Fitting a minibinder to the surface of TsaE

A patch of protein surface that mixes oily and charged side chains poses an awkward chemical problem. A binder has to cover the oily groups without stranding the charges away from water or a suitable partner. The site here, on the tRNA threonylcarbamoyladenosine biosynthesis protein TsaE from Eubacterium, spread such a mixture across strands, loops and a helical stretch.

The target sequence: MKITIKTESPEATRRLGADFGSLLSGPHTILLTGGMGAGKTAVTKGIVEGMGIFDDVSSPTYTLVNAYEDGDKKVYHFDLYRLGDPEELYEMGFEDYLREGCSLIIEWPQVACDYPFTSKIIFALDQTEKPEERLITIETEEAAVIDGLKELGW

The starting binder, a helical protein of 85 residues: MKRKRELSPNEAAFVLSLFLIANDPERRAEMAAQFPPEKGKIVQEMQDVAKKYRLLLKGASEEEKKRIREEMKREMLEYFERLDQ

A model of the two together, with the target as the first chain:
Amino acid sequence: MKITIKTESPEATRRLGADFGSLLSGPHTILLTGGMGAGKTAVTKGIVEGMGIFDDVSSPTYTLVNAYEDGDKKVYHFDLYRLGDPEELYEMGFEDYLREGCSLIIEWPQVACDYPFTSKIIFALDQTEKPEERLITIETEEAAVIDGLKELGW
Amino acid sequence: MKRKRELSPNEAAFVLSLFLIANDPERRAEMAAQFPPEKGKIVQEMQDVAKKYRLLLKGASEEEKKRIREEMKREMLEYFERLDQ
Repeated sequence: MKITIKTESPEATRRLGADFGSLLSGPHTILLTGGMGAGKTAVTKGIVEGMGIFDDVSSPTYTLVNAYEDGDKKVYHFDLYRLGDPEELYEMGFEDYLREGCSLIIEWPQVACDYPFTSKIIFALDQTEKPEERLITIETEEAAVIDGLKELGW
Repeated sequence: MKRKRELSPNEAAFVLSLFLIANDPERRAEMAAQFPPEKGKIVQEMQDVAKKYRLLLKGASEEEKKRIREEMKREMLEYFERLDQ
């Protein structure tokens, strides 16, 4: 199932991220796509805040994986832009480190797209001719997420 | 007992980063260079440990992988203690 939403500012895009995050019950894997400069980091901040995690969303420059937590809620944020081989994710058994009720946000998920994530959601940001405008497509099998976004005015 | 300590979320994220770049000499050098020289040497040792365990995991059964990952966690915790000093 898909919903396509147009946002007209970075603030609206971040708010959509927060509303989206607030609708997620339990652990999810979010595949975050979009070109360089599409706003993936800003929307990640929104999604993490929407999940109820108010940790500092800032990346050390020397890691490809960041962790955010608040109480029992944990999110791992992967930037796979620099990863060239999809087998590396599978072989490292990254699920063993993250399986205990954690959500995943994966930027540049092309190398991980065939991995059998449970509760997978595709979150795509596309730029338009207007520099602050985004077309955002959310693809999920969870109707409650799409219905909840519509109820929140998206 | 240190052997029963779990990796923190940030420590687990760092270990996963070590795994992702274990076979990329340029990215390994970039990571180590972000630390002061004495800590950079510790990071280089951790990178070698991650590379060793990636090789061990490649040939292992699913049962063996669980044990190998637990051994790696214990070894990495010793390195995190050295980094904190």

Every structure and outcome described here was computed, and none was measured. A script chose the replacements, and each design was built on and compared with the incumbent, the highest-ranking design up to that point.

The first design made the replacement L20W in the binder's first helix, where Leu20 rested against the target's Leu64, Leu83 and Met92. It ranked lower, and the starting binder stayed. No reliable binding arrangement emerged, so new contacts could not be assigned. A tryptophan ring may simply have been too large for the space.

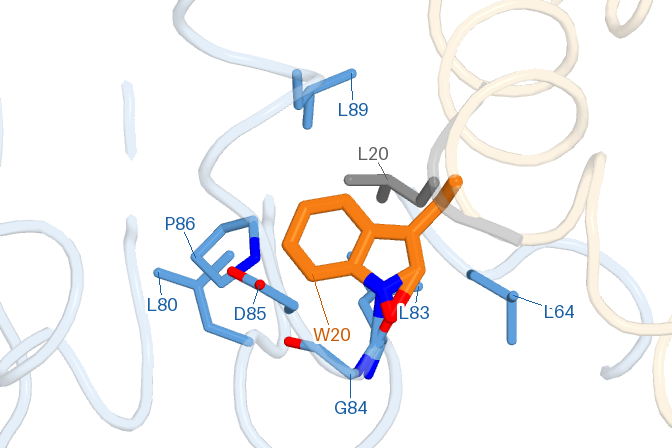
L20W near the target's Leu64, Leu83 and Leu89, with the old side chain in gray, the new one in orange and target residues in blue. In every panel, a dashed line is a polar contact in that particular model; the text counts only contacts that most of the models share.

P9T/L16I changed two positions in the same helix. Pro9 lay against the target's Glu69 and Tyr76, and Leu16 against its Val65, Phe78, Met92 and Tyr97. Predicted binding was stronger, and this became the incumbent. Thr9 kept proline's neighbours and added a hydrogen bond to Glu69, while Ile16 extended the hydrophobic contact to the target's Phe94 and Leu98. Either could have helped, and their contributions could not be separated.

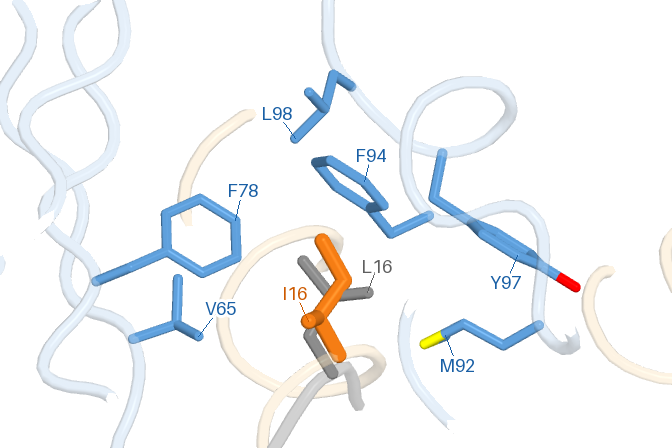
L16I among the target's Val65, Phe78, Met92, Phe94, Tyr97 and Leu98.

In the binder's third helix, L57V shortened a leucine that leaned on the target's Met92. Computed binding was essentially unchanged, and the replacement was not kept. Valine only grazed the target's Glu91, suggesting that the leucine's contact had been dispensable.

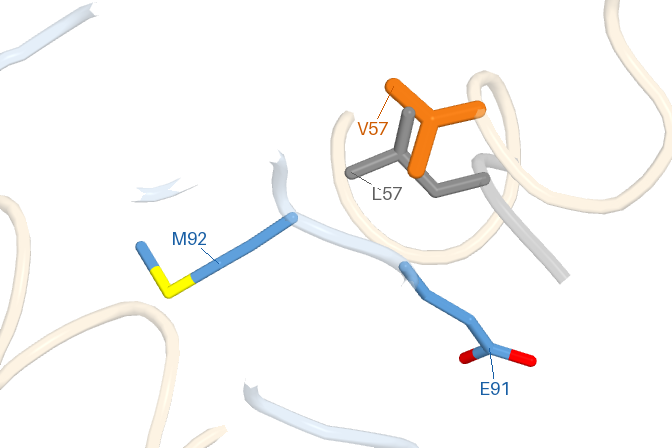
L57V beside the target's Glu91 and Met92.

Back in the first helix, N10H replaced an asparagine that just brushed the target's Ala67. The result was a predicted gain, and His10 was carried forward. Its ring settled against Ala67, and the binder's Ser17 regained an earlier contact with the target's Thr63. The flat imidazole probably covered this edge of the site better than the smaller amide had.

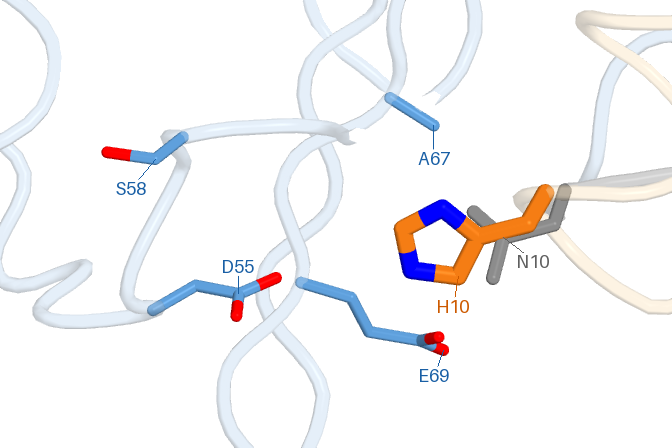
N10H with the target's Asp55, Ser58, Ala67 and Glu69.

V15F enlarged a first-helix valine that touched the target's Tyr97. This design ranked higher and took over as incumbent. Phe15 reached the target's Met92 as well as Tyr97, plausibly because a broad aromatic face suits both methionine and another ring. Elsewhere, the binder's Leu7 met Tyr97, and its Lys65 formed a salt bridge with the target's Glu91.

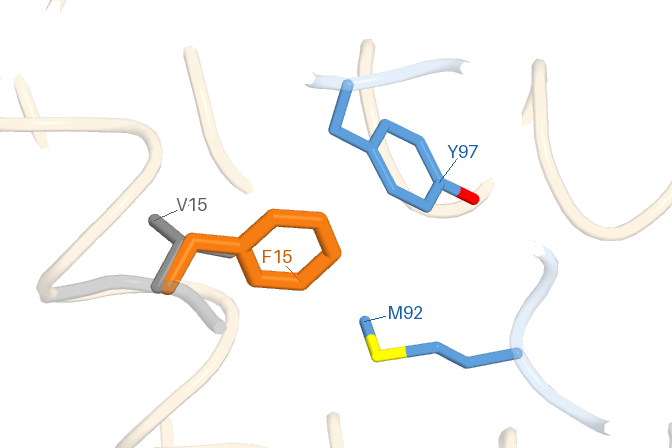
V15F next to the target's Met92 and Tyr97.

M31L altered the second helix, where the binder's Met31 lay against the target's Tyr62. The ranking held level, so methionine stayed. Leucine made no persistent contact with the target, which implied that this particular touch on Tyr62 was worth little.

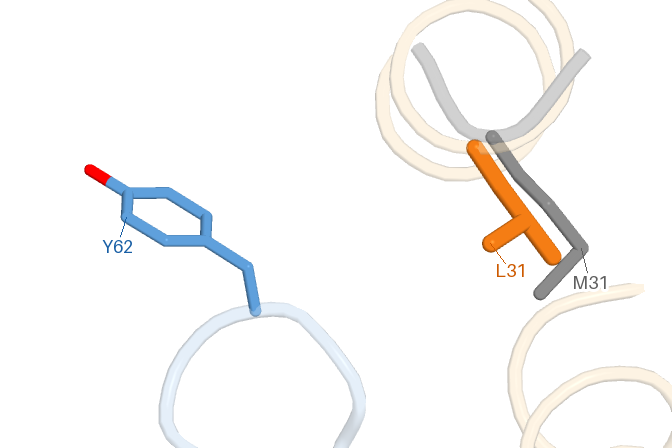
M31L near the target's Tyr62.

Next came A12Q, at a first-helix alanine facing the target's Tyr76. Computed binding went down sharply, and the design was dropped. Yet Gln12 made more contacts, hydrogen bonding to Tyr76 and to the backbone of the target's Tyr97 and Arg99, and touching its Leu98. Meanwhile the binder's Leu7 left Tyr97. The longer side chain may have wedged into a place where the helix needed to lie close.

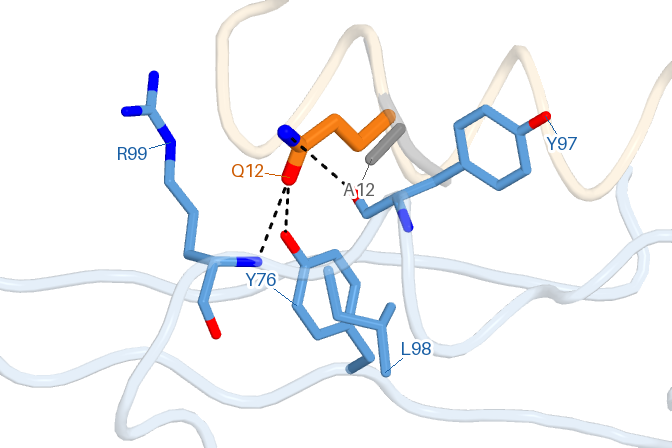
A12Q among the target's Tyr76, Tyr97, Leu98 and Arg99.

L57Q returned to the third-helix leucine, which by now only skimmed the target's Glu91 and Met92. It was predicted to weaken binding and was set aside. Glutamine made faint contact with the target's Met92 and Tyr97, while the binder lost Phe15's contact with Met92 and Lys65's salt bridge. Since valine had been tolerated, the trouble may have been a polar amide beside a hydrophobic cluster.

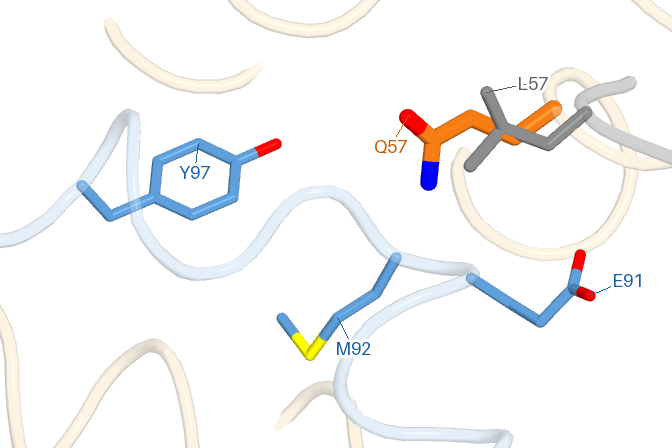
L57Q with the target's Glu91, Met92 and Tyr97.

S17Y/R69Y introduced tyrosines in the binder's first and fourth helices. Ser17 had hydrogen bonded to the backbone of the target's Val65. Arg69 had bonded to the backbone of its Glu91 and Met92, lain against Met92 and Gly93, and used its own backbone to bond with Tyr97. A large predicted loss followed, and neither was kept. The binder shifted on the target, with Tyr17 touching Leu64 and Val65 but making no hydrogen bond. Tyr69 kept the bond to Met92 and lay against Tyr97 and Leu98. Either ring might have forced the move.

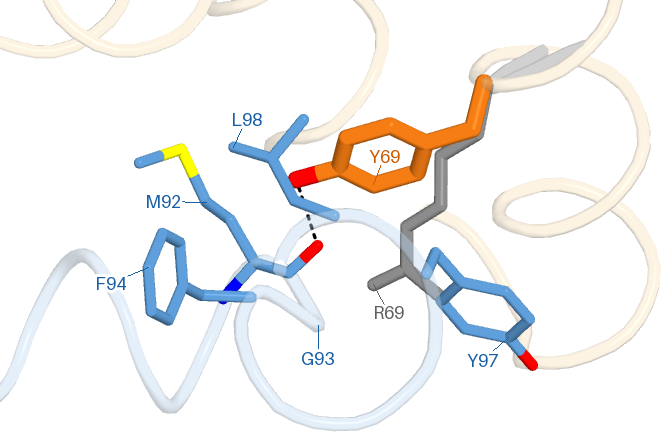
R69Y near the target's Met92, Gly93, Tyr97 and Leu98, with the old binder laid onto the new pose.

T9E put an acid in place of the binder's Thr9, which hydrogen bonded to the target's Glu69 and touched its Lys74 and Tyr76. The design ranked far lower, leaving the incumbent in place. Glu9 found a salt bridge with the target's Arg99, but it gave up the hydrogen bond and brought a negative charge close to Glu69. That repulsion, together with the loss of the binder's Leu7 backbone bond to Arg99, likely outweighed the new pairing.

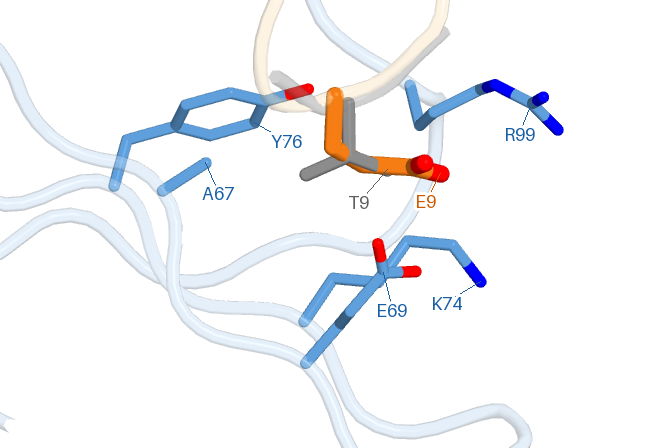
T9E among the target's Glu69, Lys74, Tyr76 and Arg99.

E6P/R27A combined replacements in the binder's opening loop and second helix. Glu6 had only fleeting contact with the target's Arg99, and Arg27 hydrogen bonded to the backbone of its Arg82. There was no appreciable predicted change, and the pair was not adopted. Pro6 stayed marginal, and Ala27 scarcely reached the target's Tyr62. Neither original side chain appeared essential at this stage.

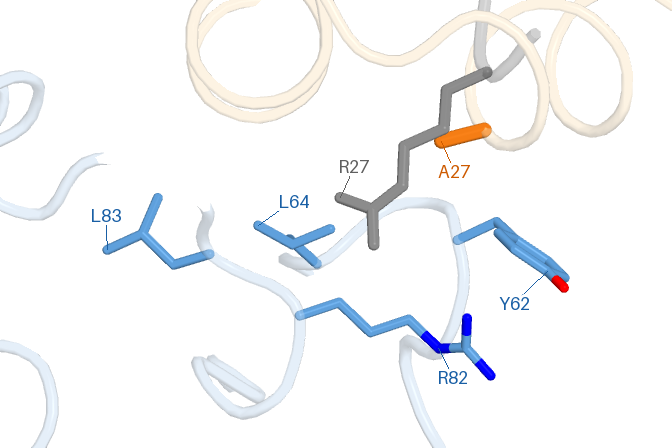
R27A near the target's Tyr62, Leu64, Arg82 and Leu83.

D24M/E30W exchanged two of the binder's acids for hydrophobic residues. Asp24, in a loop, had no lasting target contact, and Glu30, in the second helix, lightly touched the target's Tyr62. Computed binding went up, making this the new incumbent. Trp30 lay against the target's Tyr62 and Thr63, while Met24 brushed its Leu64, Arg82 and Gly84. An indole covering the tyrosine-bearing loop was an appealing explanation, but neither replacement was tested alone.

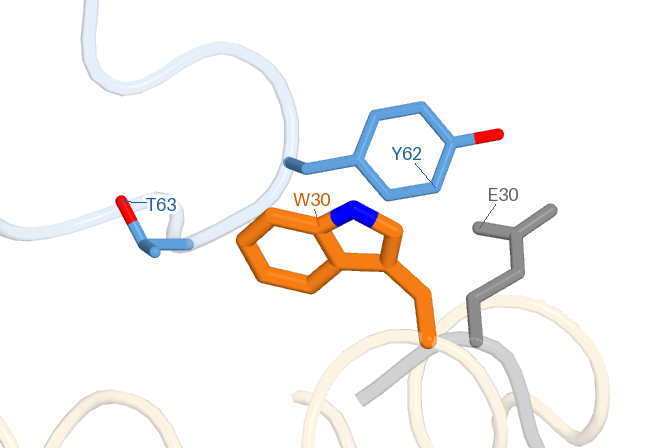
E30W against the target's Tyr62 and Thr63.

T9V/R27S then revisited two binder positions. Thr9 still bonded to the target's Glu69, and now also to Tyr76 through its backbone. Arg27 now bonded to the backbone of the target's Thr61 and Tyr62 and lay against Tyr62 and Arg82, despite the latter's like charge. Predicted binding was weaker, and both were discarded. Val9 kept its neighbours but neither hydrogen bond, and Ser27 held only Tyr62. Valine resembles threonine without the hydroxyl, so that missing group may have mattered, as may serine's shorter reach.

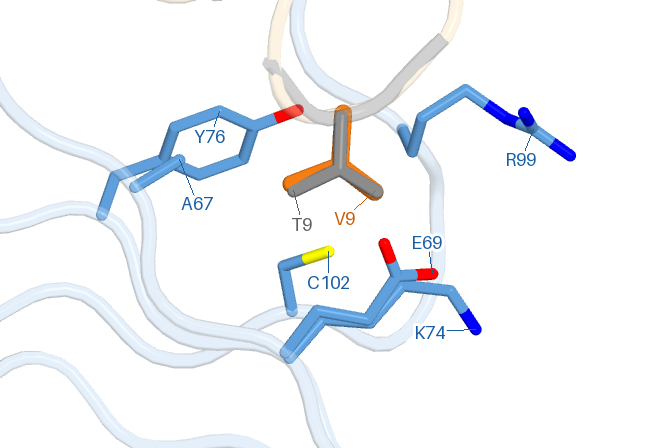
T9V with the target's Glu69, Lys74, Tyr76 and Arg99.

In F15M/R27K, the binder gave up Phe15, which spanned the target's Met92 and Tyr97, and Arg27, with its bonds to the Thr61 and Tyr62 backbone. This brought a large predicted loss, and the incumbent stood. Met15 touched only Tyr97. Lys27 lost the hydrogen bonds yet remained near the target's Arg82, and the binder's Trp30 slipped off Thr63. Keeping the repulsion without the bonds could have been costly, though the methionine may have shared the blame.

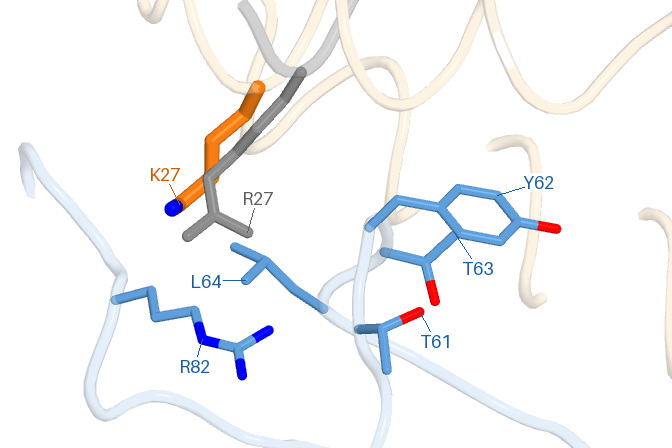
R27K near the target's Thr61, Tyr62, Thr63 and Arg82.

H10E/F15V replaced the binder's histidine on the target's Ala67 and its phenylalanine on Met92 and Tyr97. It ranked lower and went no further. Glu10 hardly reached Ala67, and Val15 retained only Tyr97. Both positions thus gave up contacts that had accompanied earlier predicted gains, the simplest reading of the result.

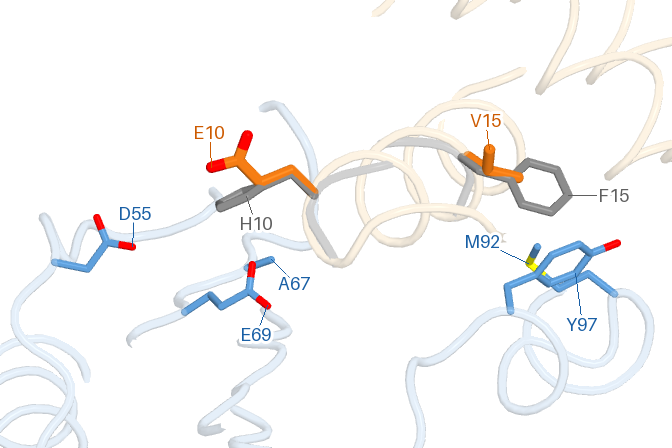
H10E/F15V with the target's Asp55, Ala67, Glu69, Met92 and Tyr97.

I16A trimmed the binder's isoleucine, which nestled among the target's Val65, Met92, Phe94 and Leu98. The replacement was predicted to weaken binding greatly, so Ile16 remained. Alanine still touched Val65 and Met92 but fell short of the other two, probably leaving a gap in the hydrophobic centre of the interface.

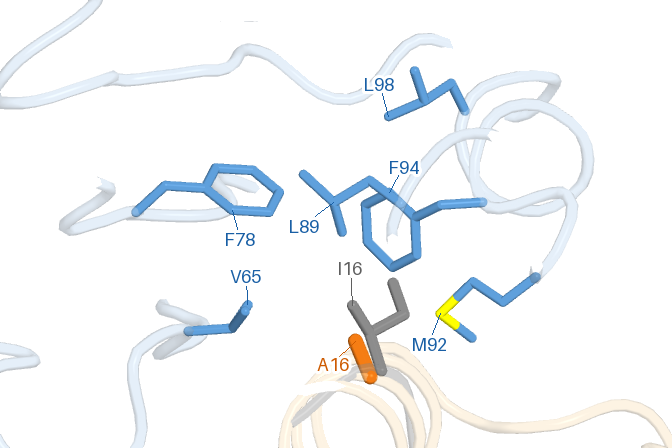
I16A among the target's Val65, Met92, Phe94 and Leu98.

F15T/M72F removed a ring from the first helix and added one to the fourth. The binder's Phe15 had covered the target's Met92 and Tyr97, while its Met72 only just reached Tyr97. Predicted binding was comparable, and the incumbent was retained. Thr15 touched Tyr97 alone, but Phe72 now pressed against that tyrosine too. The new ring may have compensated for the old, although Phe72 was never tested separately.

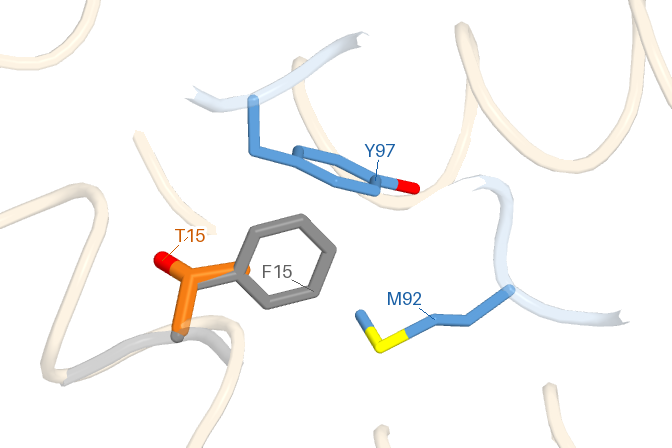
F15T beside the target's Met92 and Tyr97.

A13Y placed a tyrosine in the first helix, where Ala13 sat against the target's Ala67 and Tyr76. Computed binding fell steeply, and alanine was kept. Tyr13 touched the target's Tyr76, Phe78, Leu98 and Leu104 and bonded to its Arg99 backbone, but the binder's Thr9 lost hold of Glu69 and Lys74. Making room for the ring apparently unseated that end of the helix.

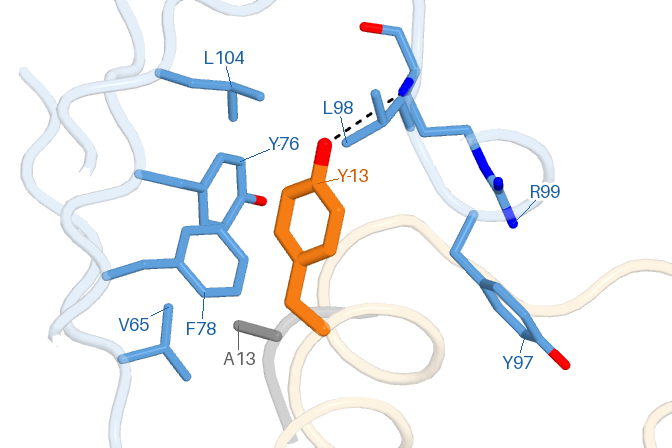
A13Y among the target's Tyr76, Phe78, Leu98, Arg99 and Leu104.

A12L/R27Y changed the binder's alanine facing the target's Tyr76 and its arginine bonded to the Thr61 and Tyr62 backbone. The design ranked much lower and was not adopted. Leu12 reached on to the target's Tyr97 and Leu98, while Tyr27 traded the backbone bonds for one to Arg82. The binder's Leu7 lost both Tyr97 and Arg99. This echoed A12Q and suggested crowding at position 12, though Tyr27 may also have contributed.

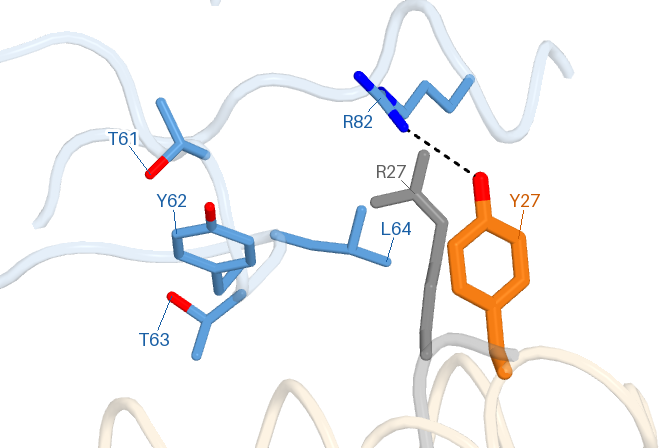
R27Y near the target's Thr61, Tyr62 and Arg82.

The best design overall was therefore the incumbent established by D24M/E30W, carrying P9T/N10H/V15F/L16I/D24M/E30W. It ranked far higher than the starting binder, and its interface was predicted with confidence.

The final sequence: MKRKRELSTHEAAFFISLFLIANMPERRAWMAAQFPPEKGKIVQEMQDVAKKYRLLLKGASEEEKKRIREEMKREMLEYFERLDQ

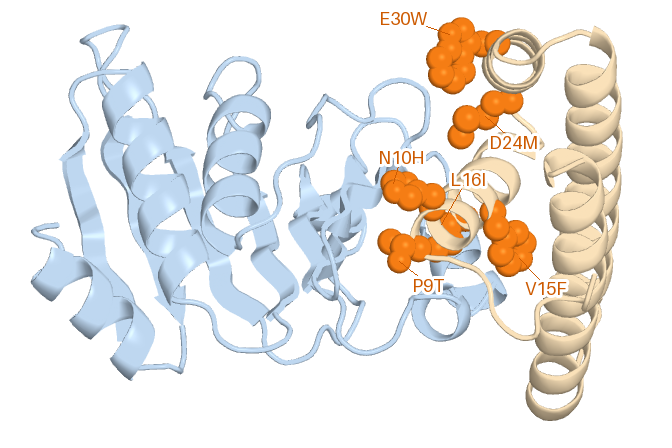
The final complex, with the target in pale blue, the binder in pale orange and the side chains that differ from the start as orange spheres.

For this target, the predictions favor a closely seated first helix with well-fitted hydrophobic side chains. Binder position 16 needs enough bulk, such as isoleucine, to fill the space among the target's Val65, Met92, Phe94 and Leu98. Leucine suits position 20, beside the target's Leu64, Leu83 and Leu89. Phenylalanine at 15 covers the target's Met92 and Tyr97, though threonine was tolerated there alongside a ring at 72.

Around that core, the predictions favor threonine at binder position 9 to hydrogen bond with the target's Glu69, and histidine at 10 over its Ala67. Trp30, introduced with Met24, and Arg27 engage the target's Tyr62 loop, although the arginine was only ever replaced in combination. The binder's Arg54 and Lys65 pair with the target's Glu88 and Glu91, and its Arg69 bonds to the nearby backbone, but none was tested alone.

The things to avoid are larger side chains at the binder's Ala12 and Ala13, tryptophan at 20, alanine at 16, an acid at 9, glutamine at 57, and tyrosines at 17 and 69 together. In these models, extra contacts were a poor bargain when they cost the first helix its existing hold on the target.